# Mutating a minibinder against a Lysinibacillus acetyltransferase

The starting design was a 63-residue, three-helix minibinder that laid its second helix across a GNAT family acetyltransferase from Lysinibacillus. Every structure and binding effect described here was computed rather than measured.

Target sequence: MVINMKRITCDFSDDLINFDEISLRLATKEDQAVLYRIFEESRMELSFIEGENVRKSIVQQQYELDNVQTKKMFPRAEKIIVQYKGKPIGRYTIDKTNINYRLIWIGFLHTWRSKGIGKYIIQSMMKEATHYLKGMELEVAKFNIAAYQLYKKLGFKIVMDKEATFEMYWRK

Starting binder: MKYTDEELAKEARKLVKKYFKKGDKGVALSFVLTIFKTLVAVGVPLEEAEKSGIKIIKELNKQ

This is the structural model for those sequences.
């Protein structure tokens, strides 16, 4: 379930989401600025680095490394922009080409979190994978408690308990 | 200097053992190891990364 301490201190009473207004498209080169912003906002652990200029430099280098490493490890993965009423709000990276769908990355701009959108996207992927007779797999950092709890509630099971992460799996 | 993943994990485990008081040690280790890997990958010395790791652990101890 959603556990968001900032939500407790903020008024979210106007946060109704019409899921029919969500659309998906492949990312292009023109999306680099929004992809960087989504990546930057997802790095919750980097808030513990002192110095805004140092932190921004680290985020930029990590963004570049992540792009290179993902392409190397998952050359057939698709990077998908999630849009609400035509505006980019998040993205996910998924490899659909193996025996299971592999969710490599999913994240949203901060103001679009905790509205059920991530759950909706993951459930849509689970339904699609099932249609093609595939399961789903992912790796989640143990410190990302909210994501882990969501995957668990959706029926993902831990198949490997690694030191810093869980490898998780789902099949209908 | 470069560090192996195992050397970083050993140092992260030391910090968690020394400073983490209660809760899920796996969560604490995940946080600390992630920040070590992130900072070392961009050339930050491990000694400086340990300062960030301690801050993470102290914040976790408040929860």
């Amino acid at each position: 379930m959603v556990i968001n301490m900032k939500r407790i201190t903020c008024d979210f009473s106007d946060d109704l989401i019409n899921f029919d207004e969500i659309s998906l498209r492949l990312a292009t080169k023109e999306d680099q600025a929004v992809l960087y912003r989504i990546f930057e906002e997802s790095r919750m652990e980097l808030s513990f680095i002192e110095g805004e200029n140092v932190r921004k430099s680290i985020v930029q280098q990590q963004y570049e490394l992540d792009n290179v490493q993902t392409k190397k490890m998952f050359p057939r993965a698709e990077k998908i922009i999630v849009q609400y009423k035509g505006k980019p709000i998040g993205r996910y990276t998924i490899d659909k080409t193996n025996i299971n769908y592999r969710l490599i990355w999913i994240g949203f701009l901060h103001t679009w979190r905790s509205k059920g959108i991530g759950k909706y996207i993951i459930q849509s992927m689970m339904k699609e994978a099932t249609h093609y007779l595939k399961g789903m797999e992912l790796e989640v950092a143990k410190f990302n408690i909210a994501a882990y709890q969501l995957y668990k509630k959706l029926g993902f099971k831990i198949v490997m308990d690694k030191e810093a992460t869980f490898e998780m799996y789902w099949r209908k | 200097m470069k560090y192996t993943d195992e050397e970083l994990a050993k140092e992260a485990r030391k910090l968690v053992k020394k400073y983490f008081k209660k809760g899920d040690k796996g969560v604490a280790l995940s946080f600390v190891l992630t920040i070590f890997k992130t900072l070392v990958a961009v050339g930050v010395p491990l000694e400086e990364a340990e300062k960030s790791g301690i801050k993470i652990i102290k914040e976790l101890n408040k929860q």

The early turns of helix 2 met the target loops carrying F143 and E163, while its later turns reached target I49 and the helix bearing I58. Binder helix 3 leaned on target F48 and E50, and helix 1 supplied a salt bridge to target E163. Each trial was made on the template, meaning the best design up to that point.

## Trial 1: A9E and G26K

Binder A9, in helix 1, grazed target E163, and G26, in helix 2, grazed target K142. According to the prediction, the A9E/G26K variant bound far worse than the template. It had no reliable pose. Each new charge may have been repelled by its like-charged neighbour on the target, though the two effects were not separated.

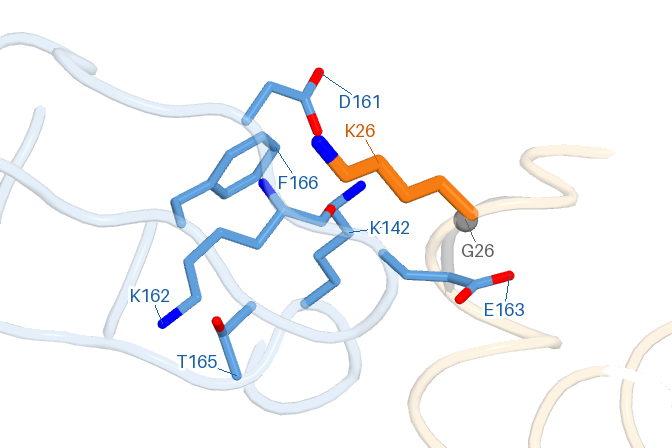
G26K laid onto the earlier design's pose near target K142, D161 and E163, with the old side chain gray, the new one orange and target residues blue. Here and below, any dashes link polar atoms that lie close in one sampled model; the discussion ignores those that don't recur across predictions.

## Trial 2: K55I

In helix 3, binder K55 lay against target F48 and formed a salt bridge with E50. For K55I, predicted affinity fell far below the template's. The variant could not be placed with confidence. Isoleucine is short, branched and uncharged, so losing the ion pair probably contributed.

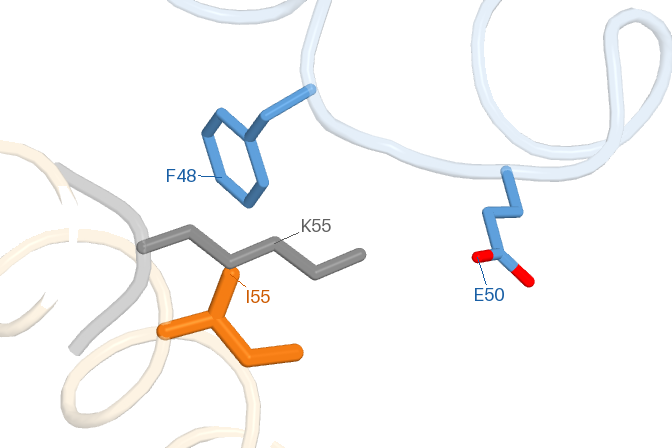
K55I beside target F48 and E50.

## Trial 3: S30M

Binder S30, in helix 2, nestled against target K142, F143 and A164 and hydrogen-bonded to their backbone. The binder bearing S30M was expected to stick far less well than the template. No dependable pose emerged. Methionine has no hydroxyl and was likely too large for this niche.

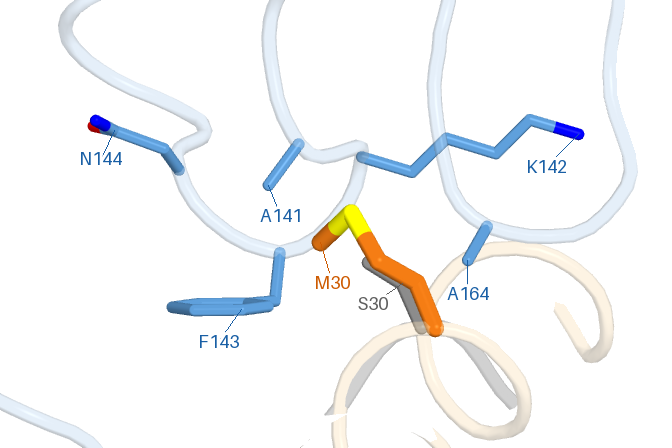
S30M laid onto the earlier design's pose, with target K142, F143 and A164.

## Trial 4: T38S

Farther along helix 2, binder T38 hydrogen-bonded to target R43 and met target Q62 through packing and a backbone hydrogen bond. With T38S, predicted binding improved, and the variant became the template.

Serine rested against target I58 instead. Binder V42 picked up target S57, while binder S52 lost its hydrogen bond to the target F48 backbone. Removing a methyl group may have let the helix settle differently, but these contacts do not readily explain the gain.

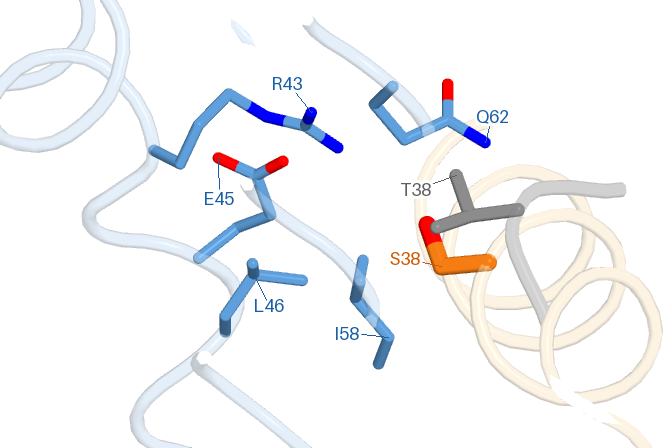
T38S among target R43, E45, I58 and Q62.

## Trial 5: L39S

Binder L39, in helix 2, packed against target I49 and I58. The main point about L39S was that it greatly weakened the modelled interaction. The pose became uncertain, plausibly because a small polar side chain could not cover this hydrophobic patch.

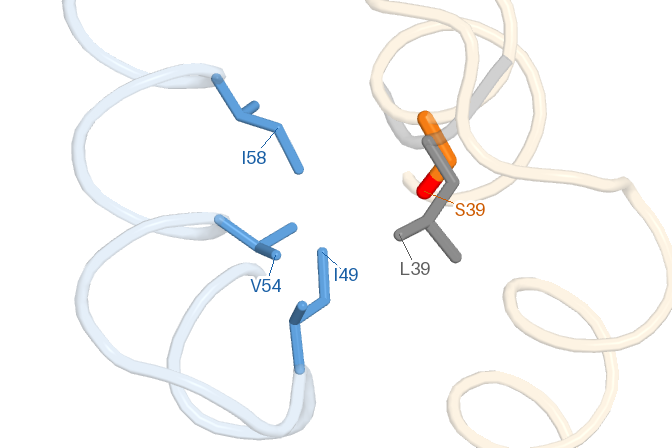
L39S near target I49, V54 and I58.

## Trial 6: S30N

Binder S30 still hydrogen-bonded to the target backbone at K142, F143 and A164. S30N, when placed in the template, shifted computed binding sharply for the worse. There was no trustworthy pose. Asparagine can form hydrogen bonds, yet it fared like methionine, suggesting that size and geometry mattered beyond polarity.

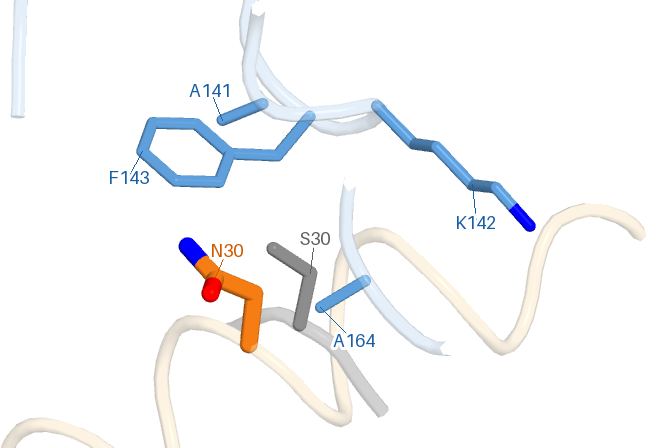
S30N with target A141, K142, F143 and A164.

## Trial 7: E48K

Binder E48, in helix 3, had no lasting contact with the target. The prediction had the E48K variant binding worse than the template. Lysine made no persistent contact either, so the interface offered no direct explanation. The charge reversal might have altered long-range electrostatics or the binder's own stability.

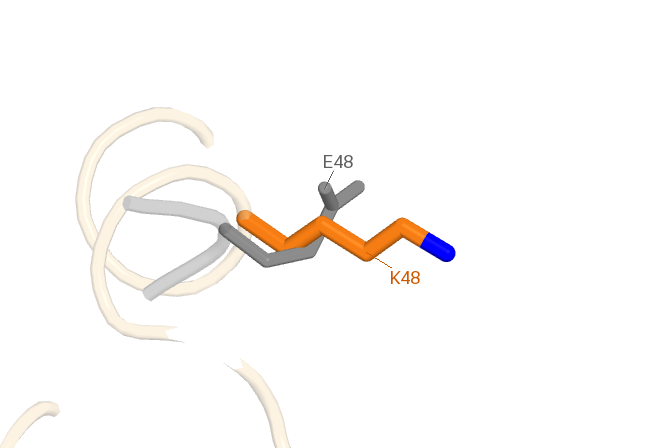
E48K on the binder, with no target residue close enough to be drawn.

## Trial 8: L29K and V42N

Toward opposite ends of helix 2, binder L29 touched target E163, and V42 touched target S57 and I58. For L29K with V42N, computed affinity dropped steeply relative to the template. The binder's placement was unresolved. Both mutations traded hydrophobic side chains for polar ones, and either could have spoiled the packing.

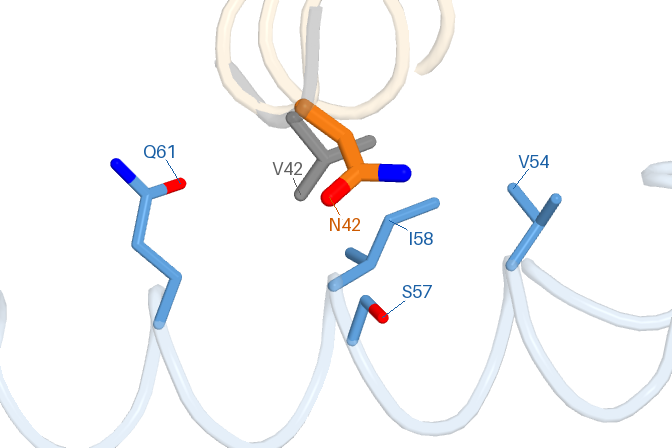
V42N laid onto the earlier design's pose, beside target S57, I58 and Q61.

## Trial 9: F31L and E59Y

Binder F31, in helix 2, sat among target E45, F48 and F143, while binder E59, in helix 3, leaned on the same F48. The binder bearing F31L and E59Y was predicted to stick better than the template, and both mutations were carried forward.

The new side chains kept the same partners. Leucine may have fitted more easily, and tyrosine may have given target F48 a more suitable neighbour than a carboxylate. Neither mutation could be credited alone.

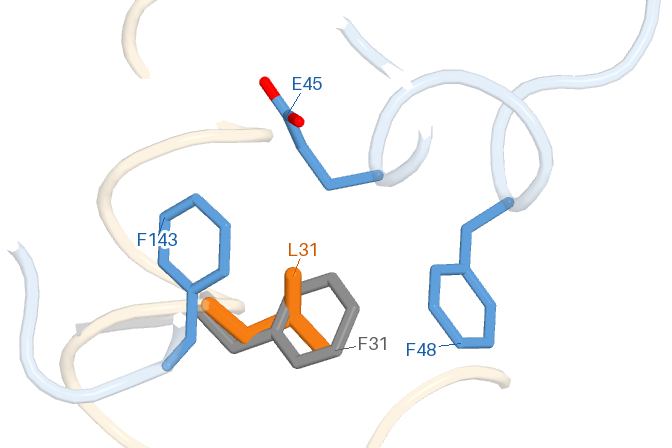
F31L among target E45, F48 and F143.

## Trial 10: R13K and V27I

Binder R13, in helix 1, both packed against target E163 and formed a salt bridge with it. V27, in helix 2, contacted target F143 and I145. With R13K and V27I, modelled binding weakened.

Lysine preserved the salt bridge but lost the packing, while isoleucine retained valine's partners. The cost may have come from losing arginine's broad guanidinium group, from extra bulk at position 27, or both.

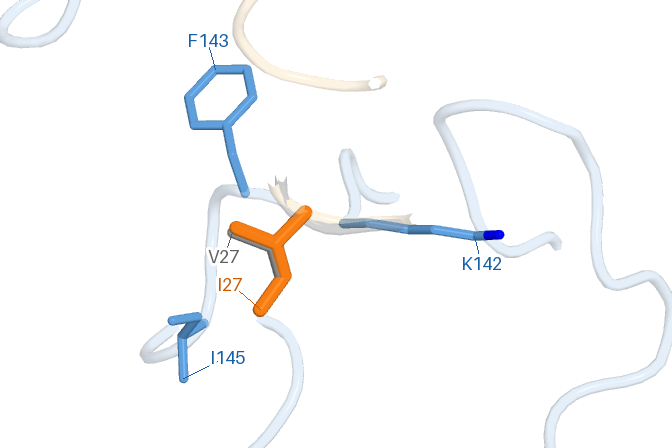
V27I next to target K142, F143 and I145.

## Trial 11: G26E and L31H

In helix 2, binder G26 only brushed target K142 and E163, whereas L31 lay against target E45, F48 and F143. The thing to know about G26E with L31H is that the pair weakened the predicted interaction.

Glutamate formed a salt bridge with target K142 but came close to the negatively charged D161. Histidine retained only target F143. Elsewhere the packing shifted, with binder L33 gaining target E163 and A164, and binder R13, I35 and S38 each giving some up. Charge repulsion and a more polar residue between the target's aromatic rings could each have outweighed the new bridge.

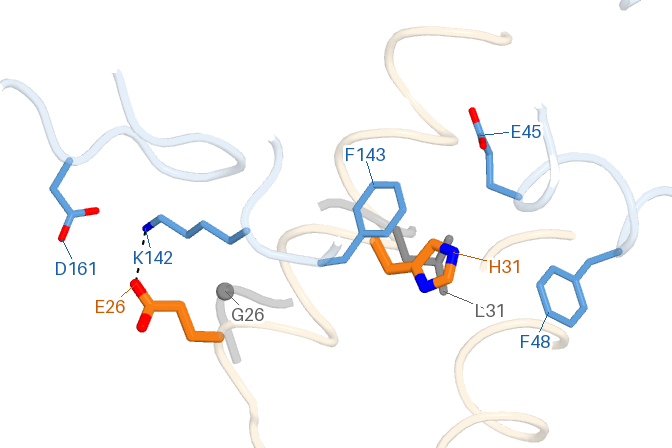
L31H and G26E with target E45, F48, K142, F143 and D161.

## Trial 12: L39S

L39S was tried again in the newer template, where binder L39 packed only against target I49. Placed here, it shifted predicted binding unfavorably, though less severely than before. Serine scarcely reached target I49 and I58, again suggesting that the patch needed a larger nonpolar side chain.

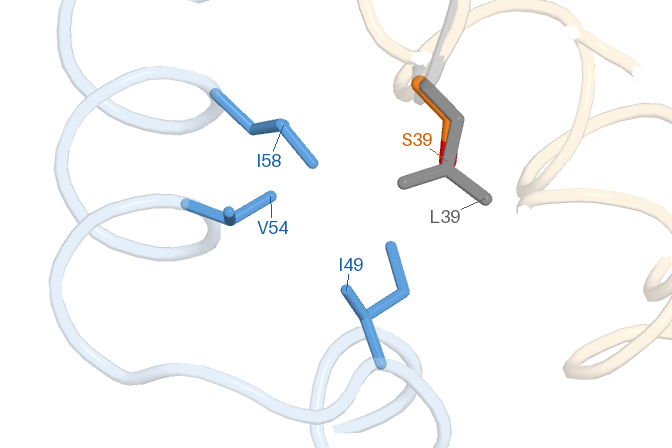
L39S beside target I49, V54 and I58.

## Trial 13: S30N

S30N also recurred, with binder S30 still bonded to the backbone of target K142, F143 and A164. According to the prediction, the variant bound far worse than the template. Once more it lacked a convincing pose, so the changes at positions 31 and 59 had apparently made no room for an amide.

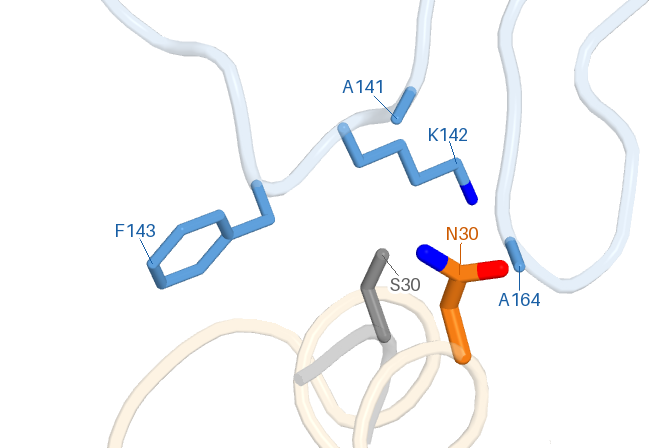
S30N near target A141, K142, F143 and A164.

## Trial 14: D24N and Y59E

Binder D24 lay in a loop without a regular target partner, while Y59 rested on target F48. For D24N with Y59E, expected affinity was far lower than the template's. No pose could be assigned reliably. Returning to glutamate probably removed useful aromatic packing, although an effect of D24N on the loop could not be excluded.

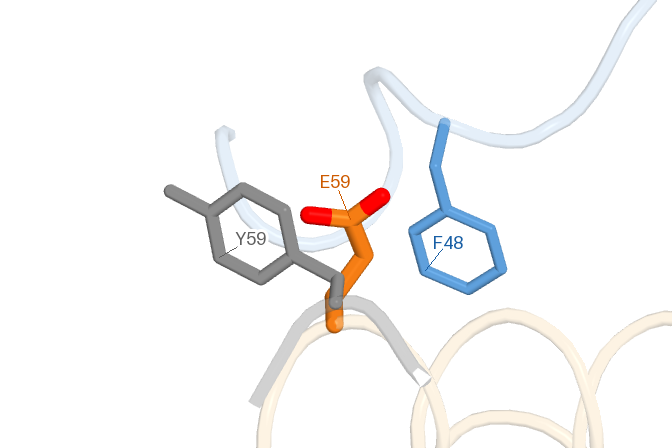
Y59E beside target F48.

## Trial 15: I56A

Binder I56, in helix 3, was another neighbour of target F48. The binder bearing I56A was computed to hold the target better than the template, and replaced it.

Alanine still touched target F48. Binder I35 moved its packing from target L46 and I49 to F48, and binder S38 gained packing and a hydrogen bond with target E45. The smaller side chain may have let the F48 ring seat more snugly between helices 2 and 3.

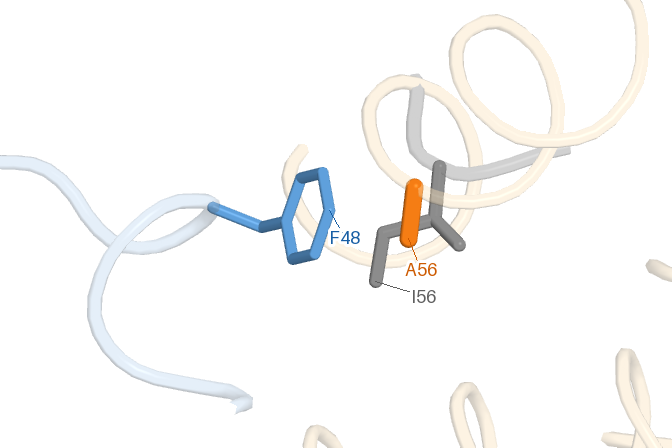
I56A beside target F48.

## Trial 16: R13V

Binder R13 still lay along target E163 and paired with its charge. With R13V, predicted binding weakened greatly. Valine made no sustained target contact, and packing was also lost between binder L29 and target E163, and between binder S38 and target E45. A short, neutral side chain presumably could not anchor this edge of the interface.

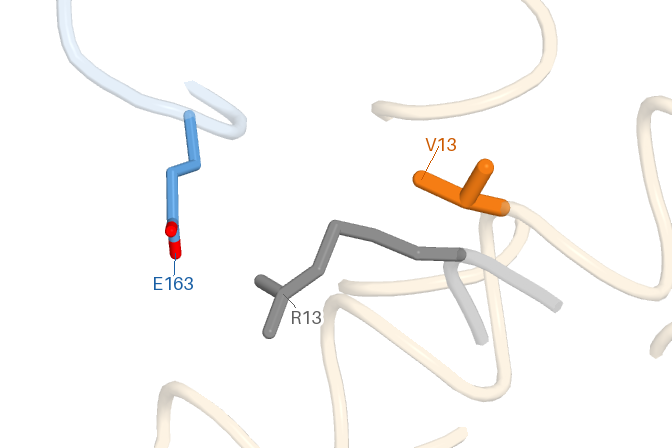
R13V with target E163.

## The final design: F31L, T38S, I56A and E59Y

The best design was the one from trial 15. Its predicted binding was far better than the starting design's, and its interface was modelled with confidence.

Final binder: MKYTDEELAKEARKLVKKYFKKGDKGVALSLVLTIFKSLVAVGVPLEEAEKSGIKAIKYLNKQ

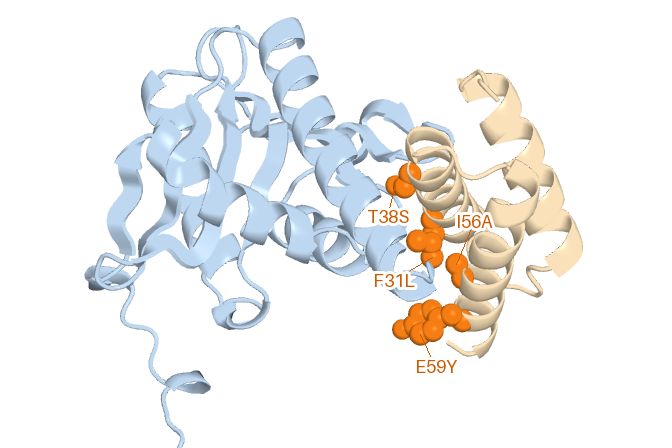
The final complex, with the target pale blue, the binder pale orange and the side chains changed by F31L, T38S, I56A and E59Y as orange spheres.

## What this target wants from a binder

The predictions favored a closely fitting, largely nonpolar face on helix 2. Binder V27, L31 and I35 covered the region around target F143 and F48, while L39 and V42 covered the patch around target I58. Within that face, position 30 favored a small hydroxyl able to reach the target backbone. Position 38 preferred serine to threonine, and in the final design it hydrogen-bonded to target R43 and E45.

Around target F48, more bulk was not always better. Alanine outperformed isoleucine at binder position 56, and L31 with Y59 was favored as a pair. At the flanks, long positive side chains suited the target's acids, with binder R13 facing E163 and K55 facing E50.

The predictions argued against enlarging binder S30, putting serine in place of L39, swapping R13 or K55 for branched hydrophobic residues, and reversing the charge of binder E48. Charges at binder position 26 and polar residues at 29, 31 or 42 also looked unfavorable, but that evidence came only from paired mutations.